# Substitutions in a minibinder against Sen15

The target is the probable tRNA-splicing endonuclease subunit Sen15 of Schizosaccharomyces pombe.

Target sequence: MQHNTFLPNDAVEEQKQNPYYGILRAVETDLRLGQRWCELKVHVLDIDLKTKRPLLSGIPVNGQLKDKLQYVLPLYLQETISIEFLSSVFDSMKKLSLPLVKDARGLSGDEFFLYLGIMCSDSTIVYYKITDGLIKPRQNDEE

Starting binder sequence: SEPVRRSIRYAPAPEIPGGPPSPTIRAKMEADSRSLLRALLESALARRGGDPDLVTVTARPNENGTTEYEIVV

This is the structural model for those sequences.
Amino acid sequence: MQHNTFLPNDAVEEQKQNPYYGILRAVETDLRLGQRWCELKVHVLDIDLKTKRPLLSGIPVNGQLKDKLQYVLPLYLQETISIEFLSSVFDSMKKLSLPLVKDARGLSGDEFFLYLGIMCSDSTIVYYKITDGLIKPRQNDEE
Amino acid sequence: SEPVRRSIRYAPAPEIPGGPPSPTIRAKMEADSRSLLRALLESALARRGGDPDLVTVTARPNENGTTEYEIVV
């Protein structure tokens, strides 16, 4: 059973060398202290050949998302992301056997989502929902 | 092999803070959202060889005053 790859003790110096360590710490702190999420865990995604990228998971304890596992990808504001990058994130989550979160608005099939946690220029973390799915089947006046 | 079209939807997520953002935070979200949308759109166009007829962008207002963008590629 694979847990995660950001180890608190044994890999601290190597984790600090990860270019995303700063944004990971900032988003994790906001989720834990500001938003009061529990069961926070860090997962390491192997995105292409560039770097290992952290993904947070956790469980909100109140609000609309209460008691439902959610995923947050920490992101610097100036990062350039691509459709291929998003595909790699979900593929990496599948390789880690992480349960993907389906979008309740999905009318025609599997639409999965996660949140982006983006640090603004004033260090505030702003969250965005991003949903990735297949195009809905066309309605042809039958079934 | 069959081309698979993808729908990428993207919107601010006030449900994580648990309520509507302040006007100042909303302005930041909107500005940052346009930069991220531009990056995703550029990626979608590059995926289709720069052909804008193969990429669709739609904007839909949410009840909380934010905008949801959808890119189909």

Every structure and every verdict on binding here comes from computation, not measurement.

## 1. Ser7Val

If you make Ser7Val in the starting binder, predicted binding stays put. This first-strand position hydrogen-bonds to target Gly133 backbone to backbone, which either residue can do. Valine adds contact with target Gly133 and Ile135, while binder Arg9 loses its salt bridge to target Asp103. The starting design remains the parent, the best design so far.

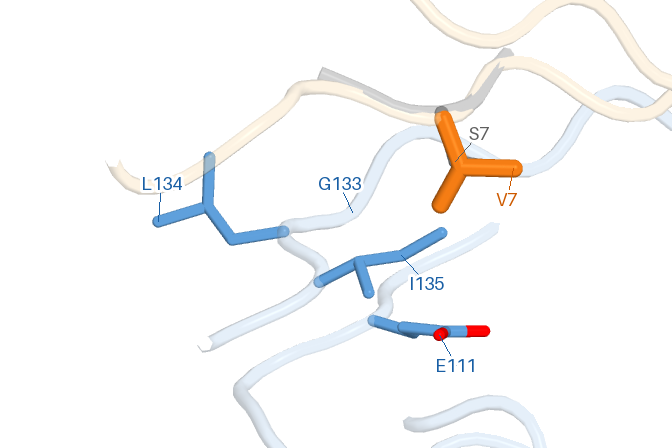
Ser7Val beside target Gly133 and Ile135, with the old side chain gray, the new one orange and target residues blue. The close-ups each come from a single predicted structure, whose polar contacts are dashed; the description keeps to bonds found in a majority of the models.

## 2. Ile16Phe

Variant Ile16Phe gives a slight loss of predicted affinity. In this binder loop, both side chains lie against target Gln35, Trp37, Tyr115 and Tyr127, so the larger ring finds no new partner. Binder Ile8 also loses touch with target Leu86 and Ile130, which may account for the cost. The parent keeps isoleucine.

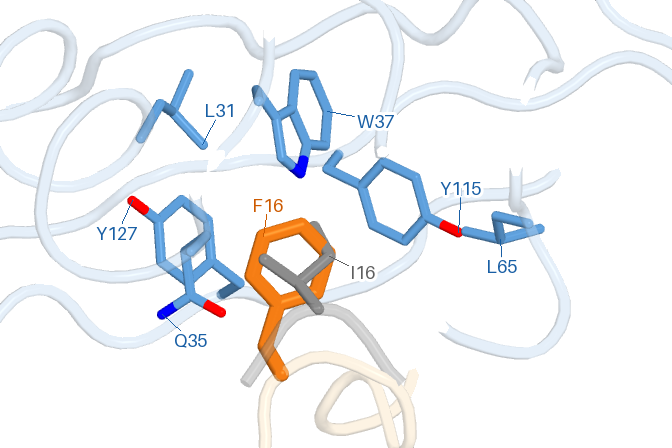
Ile16Phe among target Gln35, Trp37, Tyr115 and Tyr127.

## 3. Ile8Ser

Ile8Ser leaves the design a far weaker binder in the prediction, and is dropped. The isoleucine reaches from the first strand to target Leu86, Ile130 and Asp132; with serine, the binder cannot be placed reliably. A small polar side chain probably cannot replace a hydrophobic anchor here.

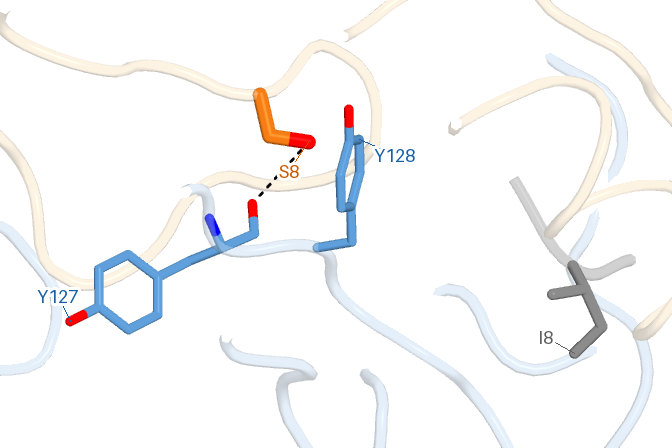
Ile8Ser with target Tyr127 and Tyr128, the parent overlaid on the variant's pose.

## 4. Arg5Tyr

Under Arg5Tyr, predicted affinity does not move appreciably. This strand residue keeps its backbone hydrogen bond and contact with target Ile135, and the ring also meets target Pro137. The backbone pairing seems to matter more than the choice between these side chains. The parent is unchanged.

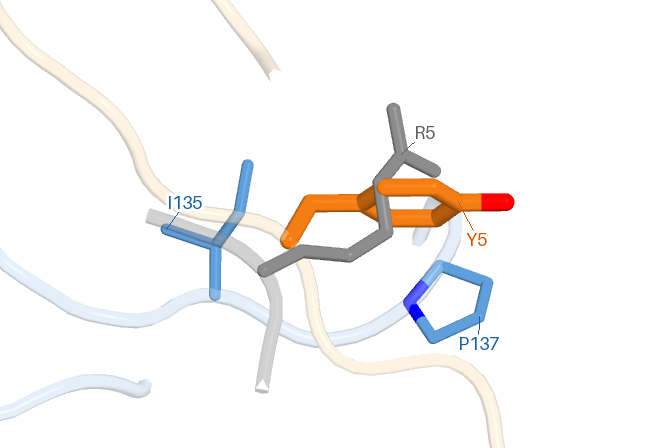
Arg5Tyr next to target Ile135 and Pro137.

## 5. Ile16Leu

If you make Ile16Leu, predicted binding falls sharply. Leucine touches target Gln35, Trp37, Tyr115 and Tyr127, just as isoleucine does, but the binder's pose shifts. Binder Arg6, Ile8 and Arg9 lose their respective contacts with target Ser87, Leu86 and Asp103. The local contacts do not explain so large a loss, though the shift may. Isoleucine stays.

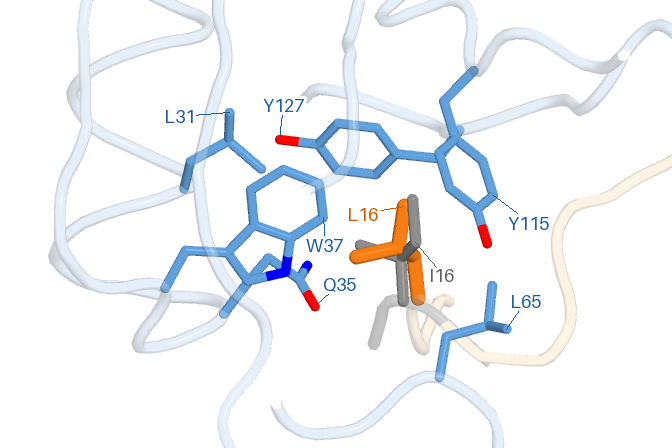
Ile16Leu among target Gln35, Trp37, Tyr115 and Tyr127.

## 6. Tyr10Phe

Variant Tyr10Phe brings a gain in predicted affinity. The tyrosine, on the first strand, only grazes target Lys129, whereas phenylalanine settles against target Ile130. Removing the hydroxyl plausibly lets the ring sit more comfortably on a nonpolar surface. Binder Asp32 also gains a hydrogen bond to target Tyr128. This variant becomes the parent.

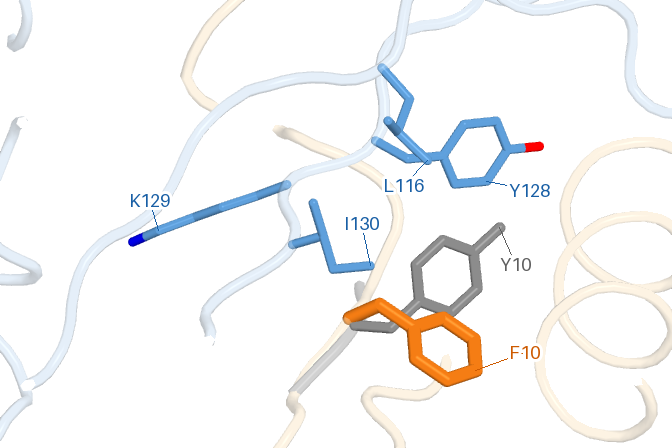
Tyr10Phe near target Leu116, Tyr128, Lys129 and Ile130.

## 7. Pro12Ile

Pro12Ile leaves the design a weaker predicted binder. Either residue rests on target Tyr128, but further back along the strand, binder Ile8 loses contact with target Leu86 and Ile130. Proline restricts the backbone, and that restraint may help keep the strand seated. The parent retains it.

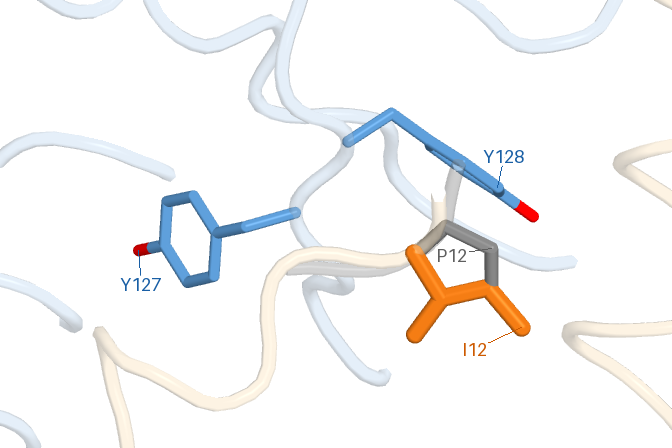
Pro12Ile beside target Tyr127 and Tyr128.

## 8. Gly18Glu

Under Gly18Glu, computed affinity moves upward. The glycine in this binder loop scarcely reaches target Gln35. Glutamate lies against target Gly63 and hydrogen-bonds to the backbone of target Gln64. No salt bridge appears, so the benefit probably comes from this added hold on a target loop. Glu18 joins Phe10 in the parent.

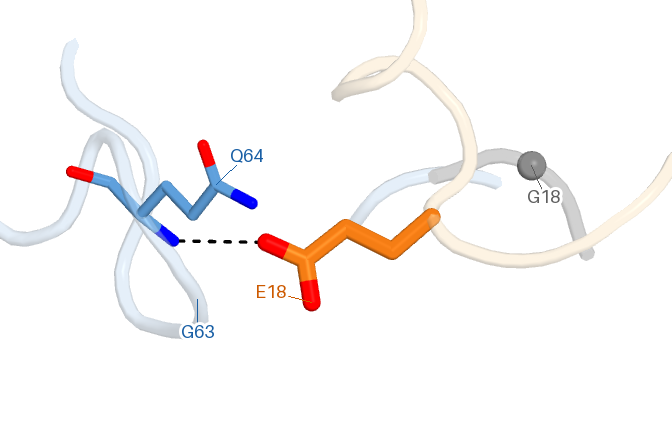
Gly18Glu with target Gly63 and Gln64, the earlier binder overlaid on the variant's pose.

## 9. Ser33Leu

If you make Ser33Leu, modelled binding stays about level. Serine, on the binder's first helix, makes only glancing contact with target Tyr128, while leucine leans on it. Other binder residues already engage that tyrosine, perhaps leaving little to gain. The substitution is not kept.

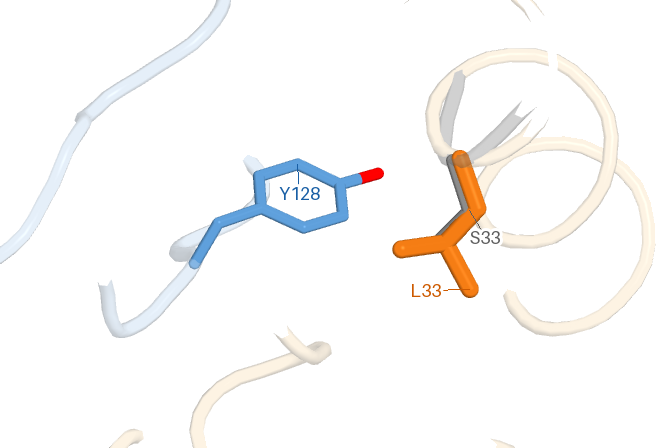
Ser33Leu next to target Tyr128.

## 10. Pro12Met

Variant Pro12Met shows a loss of predicted affinity and is set aside. Methionine touches target Val126 in place of Tyr128, and binder Ile8 again parts from target Leu86 and Ile130. A branched and a flexible replacement now share this effect, supporting the idea that proline contributes through backbone shape.

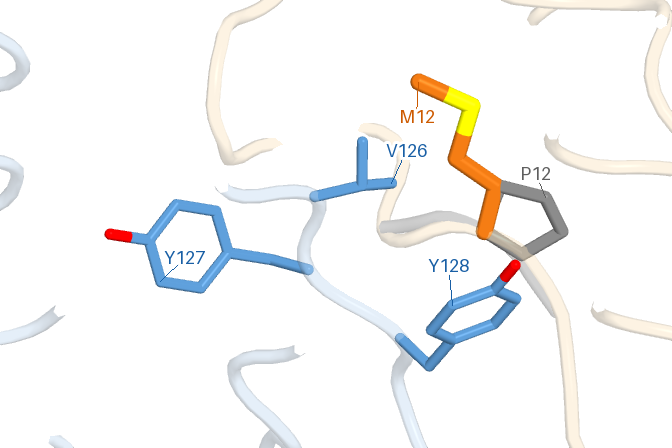
Pro12Met near target Val126, Tyr127 and Tyr128.

## 11. Asp32Ile

Asp32Ile makes the design a stronger binder in the prediction. From the first helix, aspartate meets target Leu77 and Tyr128; isoleucine keeps both and adds target Ile118 and Val126. This largely hydrophobic patch probably suits a hydrocarbon better than a short carboxylate, which is costly to shield from water. The parent now carries Ile32 as well.

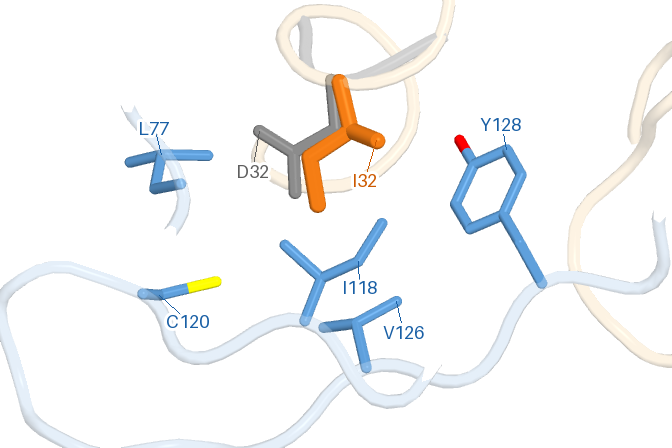
Asp32Ile among target Leu77, Ile118, Val126 and Tyr128.

## 12. Ile32Trp

Under Ile32Trp, predicted affinity holds roughly steady. Tryptophan gives up target Val126, reaches target Leu75 and Leu116, and hydrogen-bonds to the backbone of target Leu77. Along the helix, binder Ser33 and Ser43 lose hydrogen bonds to target Tyr128 and Glu84, respectively, so gains and losses may cancel. The parent keeps Ile32.

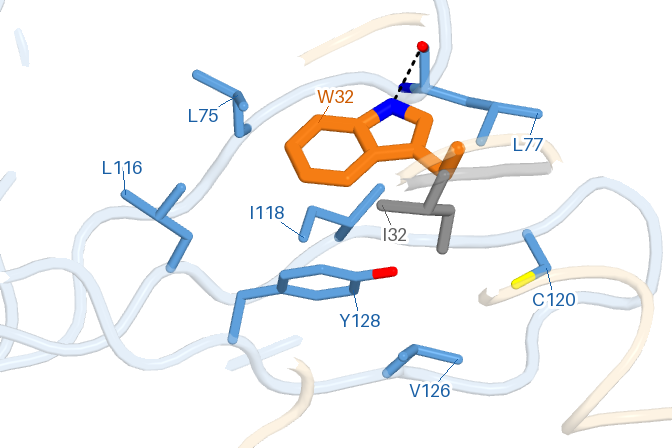
Ile32Trp among target Leu75, Leu77, Leu116, Ile118 and Tyr128.

## 13. Ala39Tyr

If you make Ala39Tyr, binding is expected to stay much the same. The alanine, on the first helix, just brushes target Thr80 and Ile81. Tyrosine rests on that threonine and hydrogen-bonds to target Gln78, including its backbone. Such bonds may merely replace bonds to water. The parent stands.

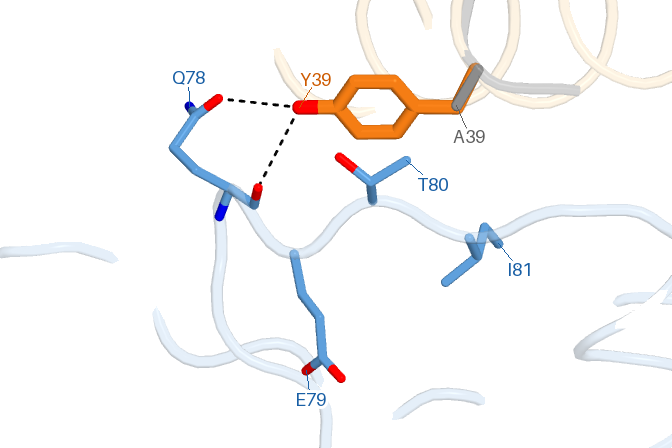
Ala39Tyr beside target Gln78, Thr80 and Ile81.

## 14. Ile16Arg

Variant Ile16Arg carries a slight loss of predicted affinity and is not retained. Isoleucine sits among target Gln35, Trp37, Leu65, Tyr115 and Tyr127; arginine leaves them for target Asn62 and Gly63. Binder Glu15 also loses its hydrogen bond to target Tyr115. The contacts do not explain why abandoning this site costs less than leucine does in the earlier parent.

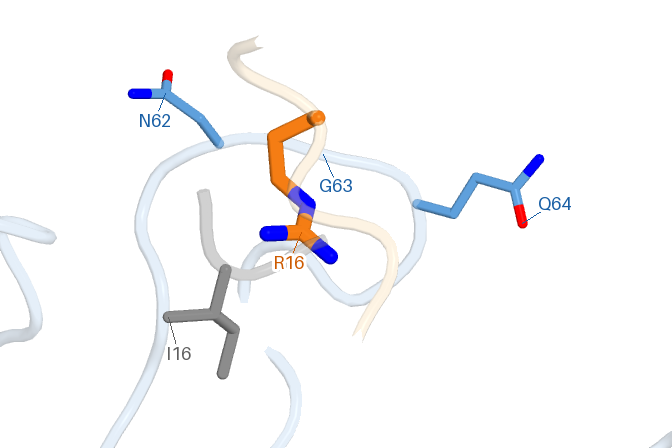
Ile16Arg with target Asn62, Gly63 and Gln64, the parent overlaid on the variant's pose.

## 15. Ser7Asn

Ser7Asn leaves the design about as good a predicted binder as its parent, which stays in place. Asparagine preserves the backbone bond to target Gly133 and the contact with Ile135, and adds a hydrogen bond to target Glu111. Binder Arg6 and Ser43, however, no longer nestle against target Ile83. As with valine, extra local contact brings no net benefit.

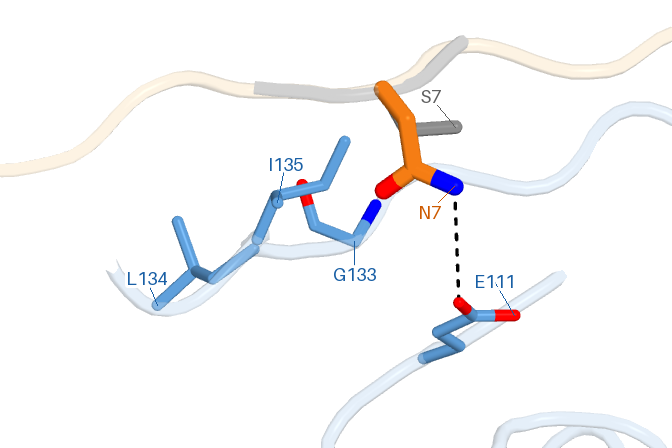
Ser7Asn near target Glu111, Gly133 and Ile135.

## 16. Ile32Lys

Under Ile32Lys, modelled affinity hardly moves, and isoleucine is kept. Lysine loses target Val126 but still lies along target Ile118 and Tyr128, and it hydrogen-bonds to the backbones of target Leu77 and Glu79. Its long hydrocarbon stem can serve as a nonpolar surface. Isoleucine, tryptophan and lysine all reach target Ile118 and all lack aspartate's negative charge; either feature could explain their advantage.

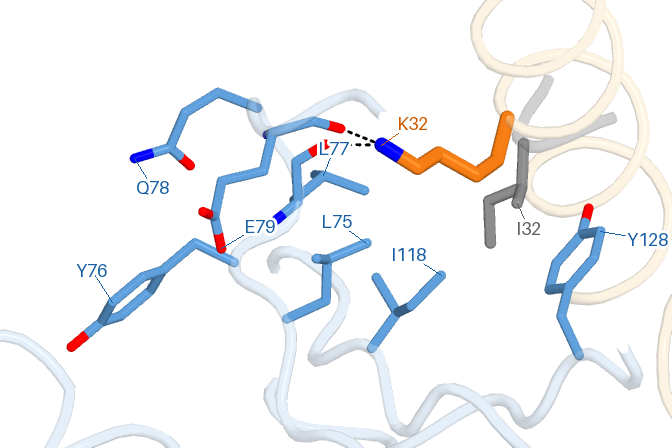
Ile32Lys among target Leu77, Glu79, Ile118 and Tyr128.

## 17. Ala39Lys

If you make Ala39Lys, predicted binding is essentially unchanged. Where alanine hardly reaches the target, lysine touches target Ile81 and hydrogen-bonds to the backbones of target Leu77 and Glu79. Binder Leu36 meanwhile loses its own contact with that isoleucine. As with tyrosine, new polar bonds give no net gain, and alanine stays.

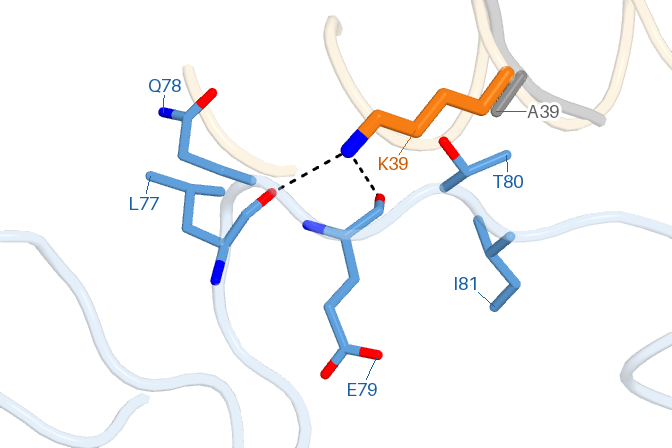
Ala39Lys beside target Leu77, Glu79 and Ile81.

## The best design and what the target wants

The best design combines Tyr10Phe, Gly18Glu and Asp32Ile, and is predicted to bind far better than the start, with a confidently modelled interface.

Final sequence: SEPVRRSIRFAPAPEIPEGPPSPTIRAKMEAISRSLLRALLESALARRGGDPDLVTVTARPNENGTTEYEIVV

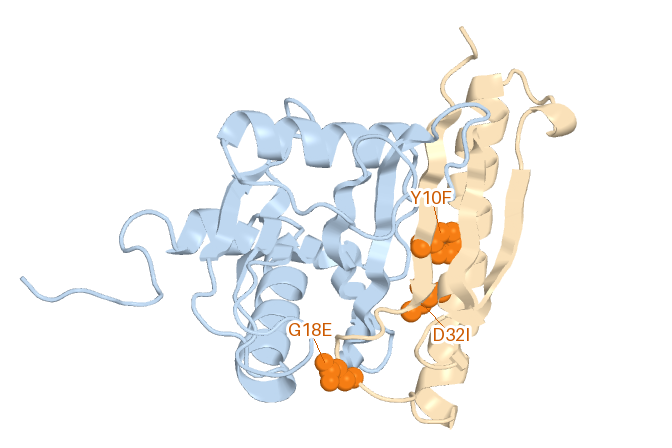
The final complex, with the target pale blue, the binder pale orange and the side chains from Tyr10Phe, Gly18Glu and Asp32Ile as orange spheres.

The predictions favor a binder whose backbone pairs with the target strand from Tyr127 to Ile135. On the binder strand they favor a hydrophobic anchor at Ile8, phenylalanine over tyrosine at position 10, and proline at position 12. Binder Arg6 forms a salt bridge with target Asp132, and binder Arg9 with target Asp103 and Glu111, though neither arginine is tested by substitution.

In the following binder loop, the predictions prefer isoleucine at position 16, against target Trp37, Tyr115 and Tyr127, and glutamate at position 18, reaching the backbone of target Gln64. On the helix, position 32 does best with enough nonpolar surface to meet target Ile118 and Tyr128. Binder Leu36, Leu40, Ser43 and Arg47, also untested, cover target Ile81 to Glu84.

The changes to avoid, by these predictions, are serine at binder position 8, trading Pro12 for a larger hydrophobic residue, aspartate at position 32, and replacing Ile16, even with its isomer leucine. The substitutions tried at binder positions 5, 7, 33 and 39 add contacts without improving predicted binding.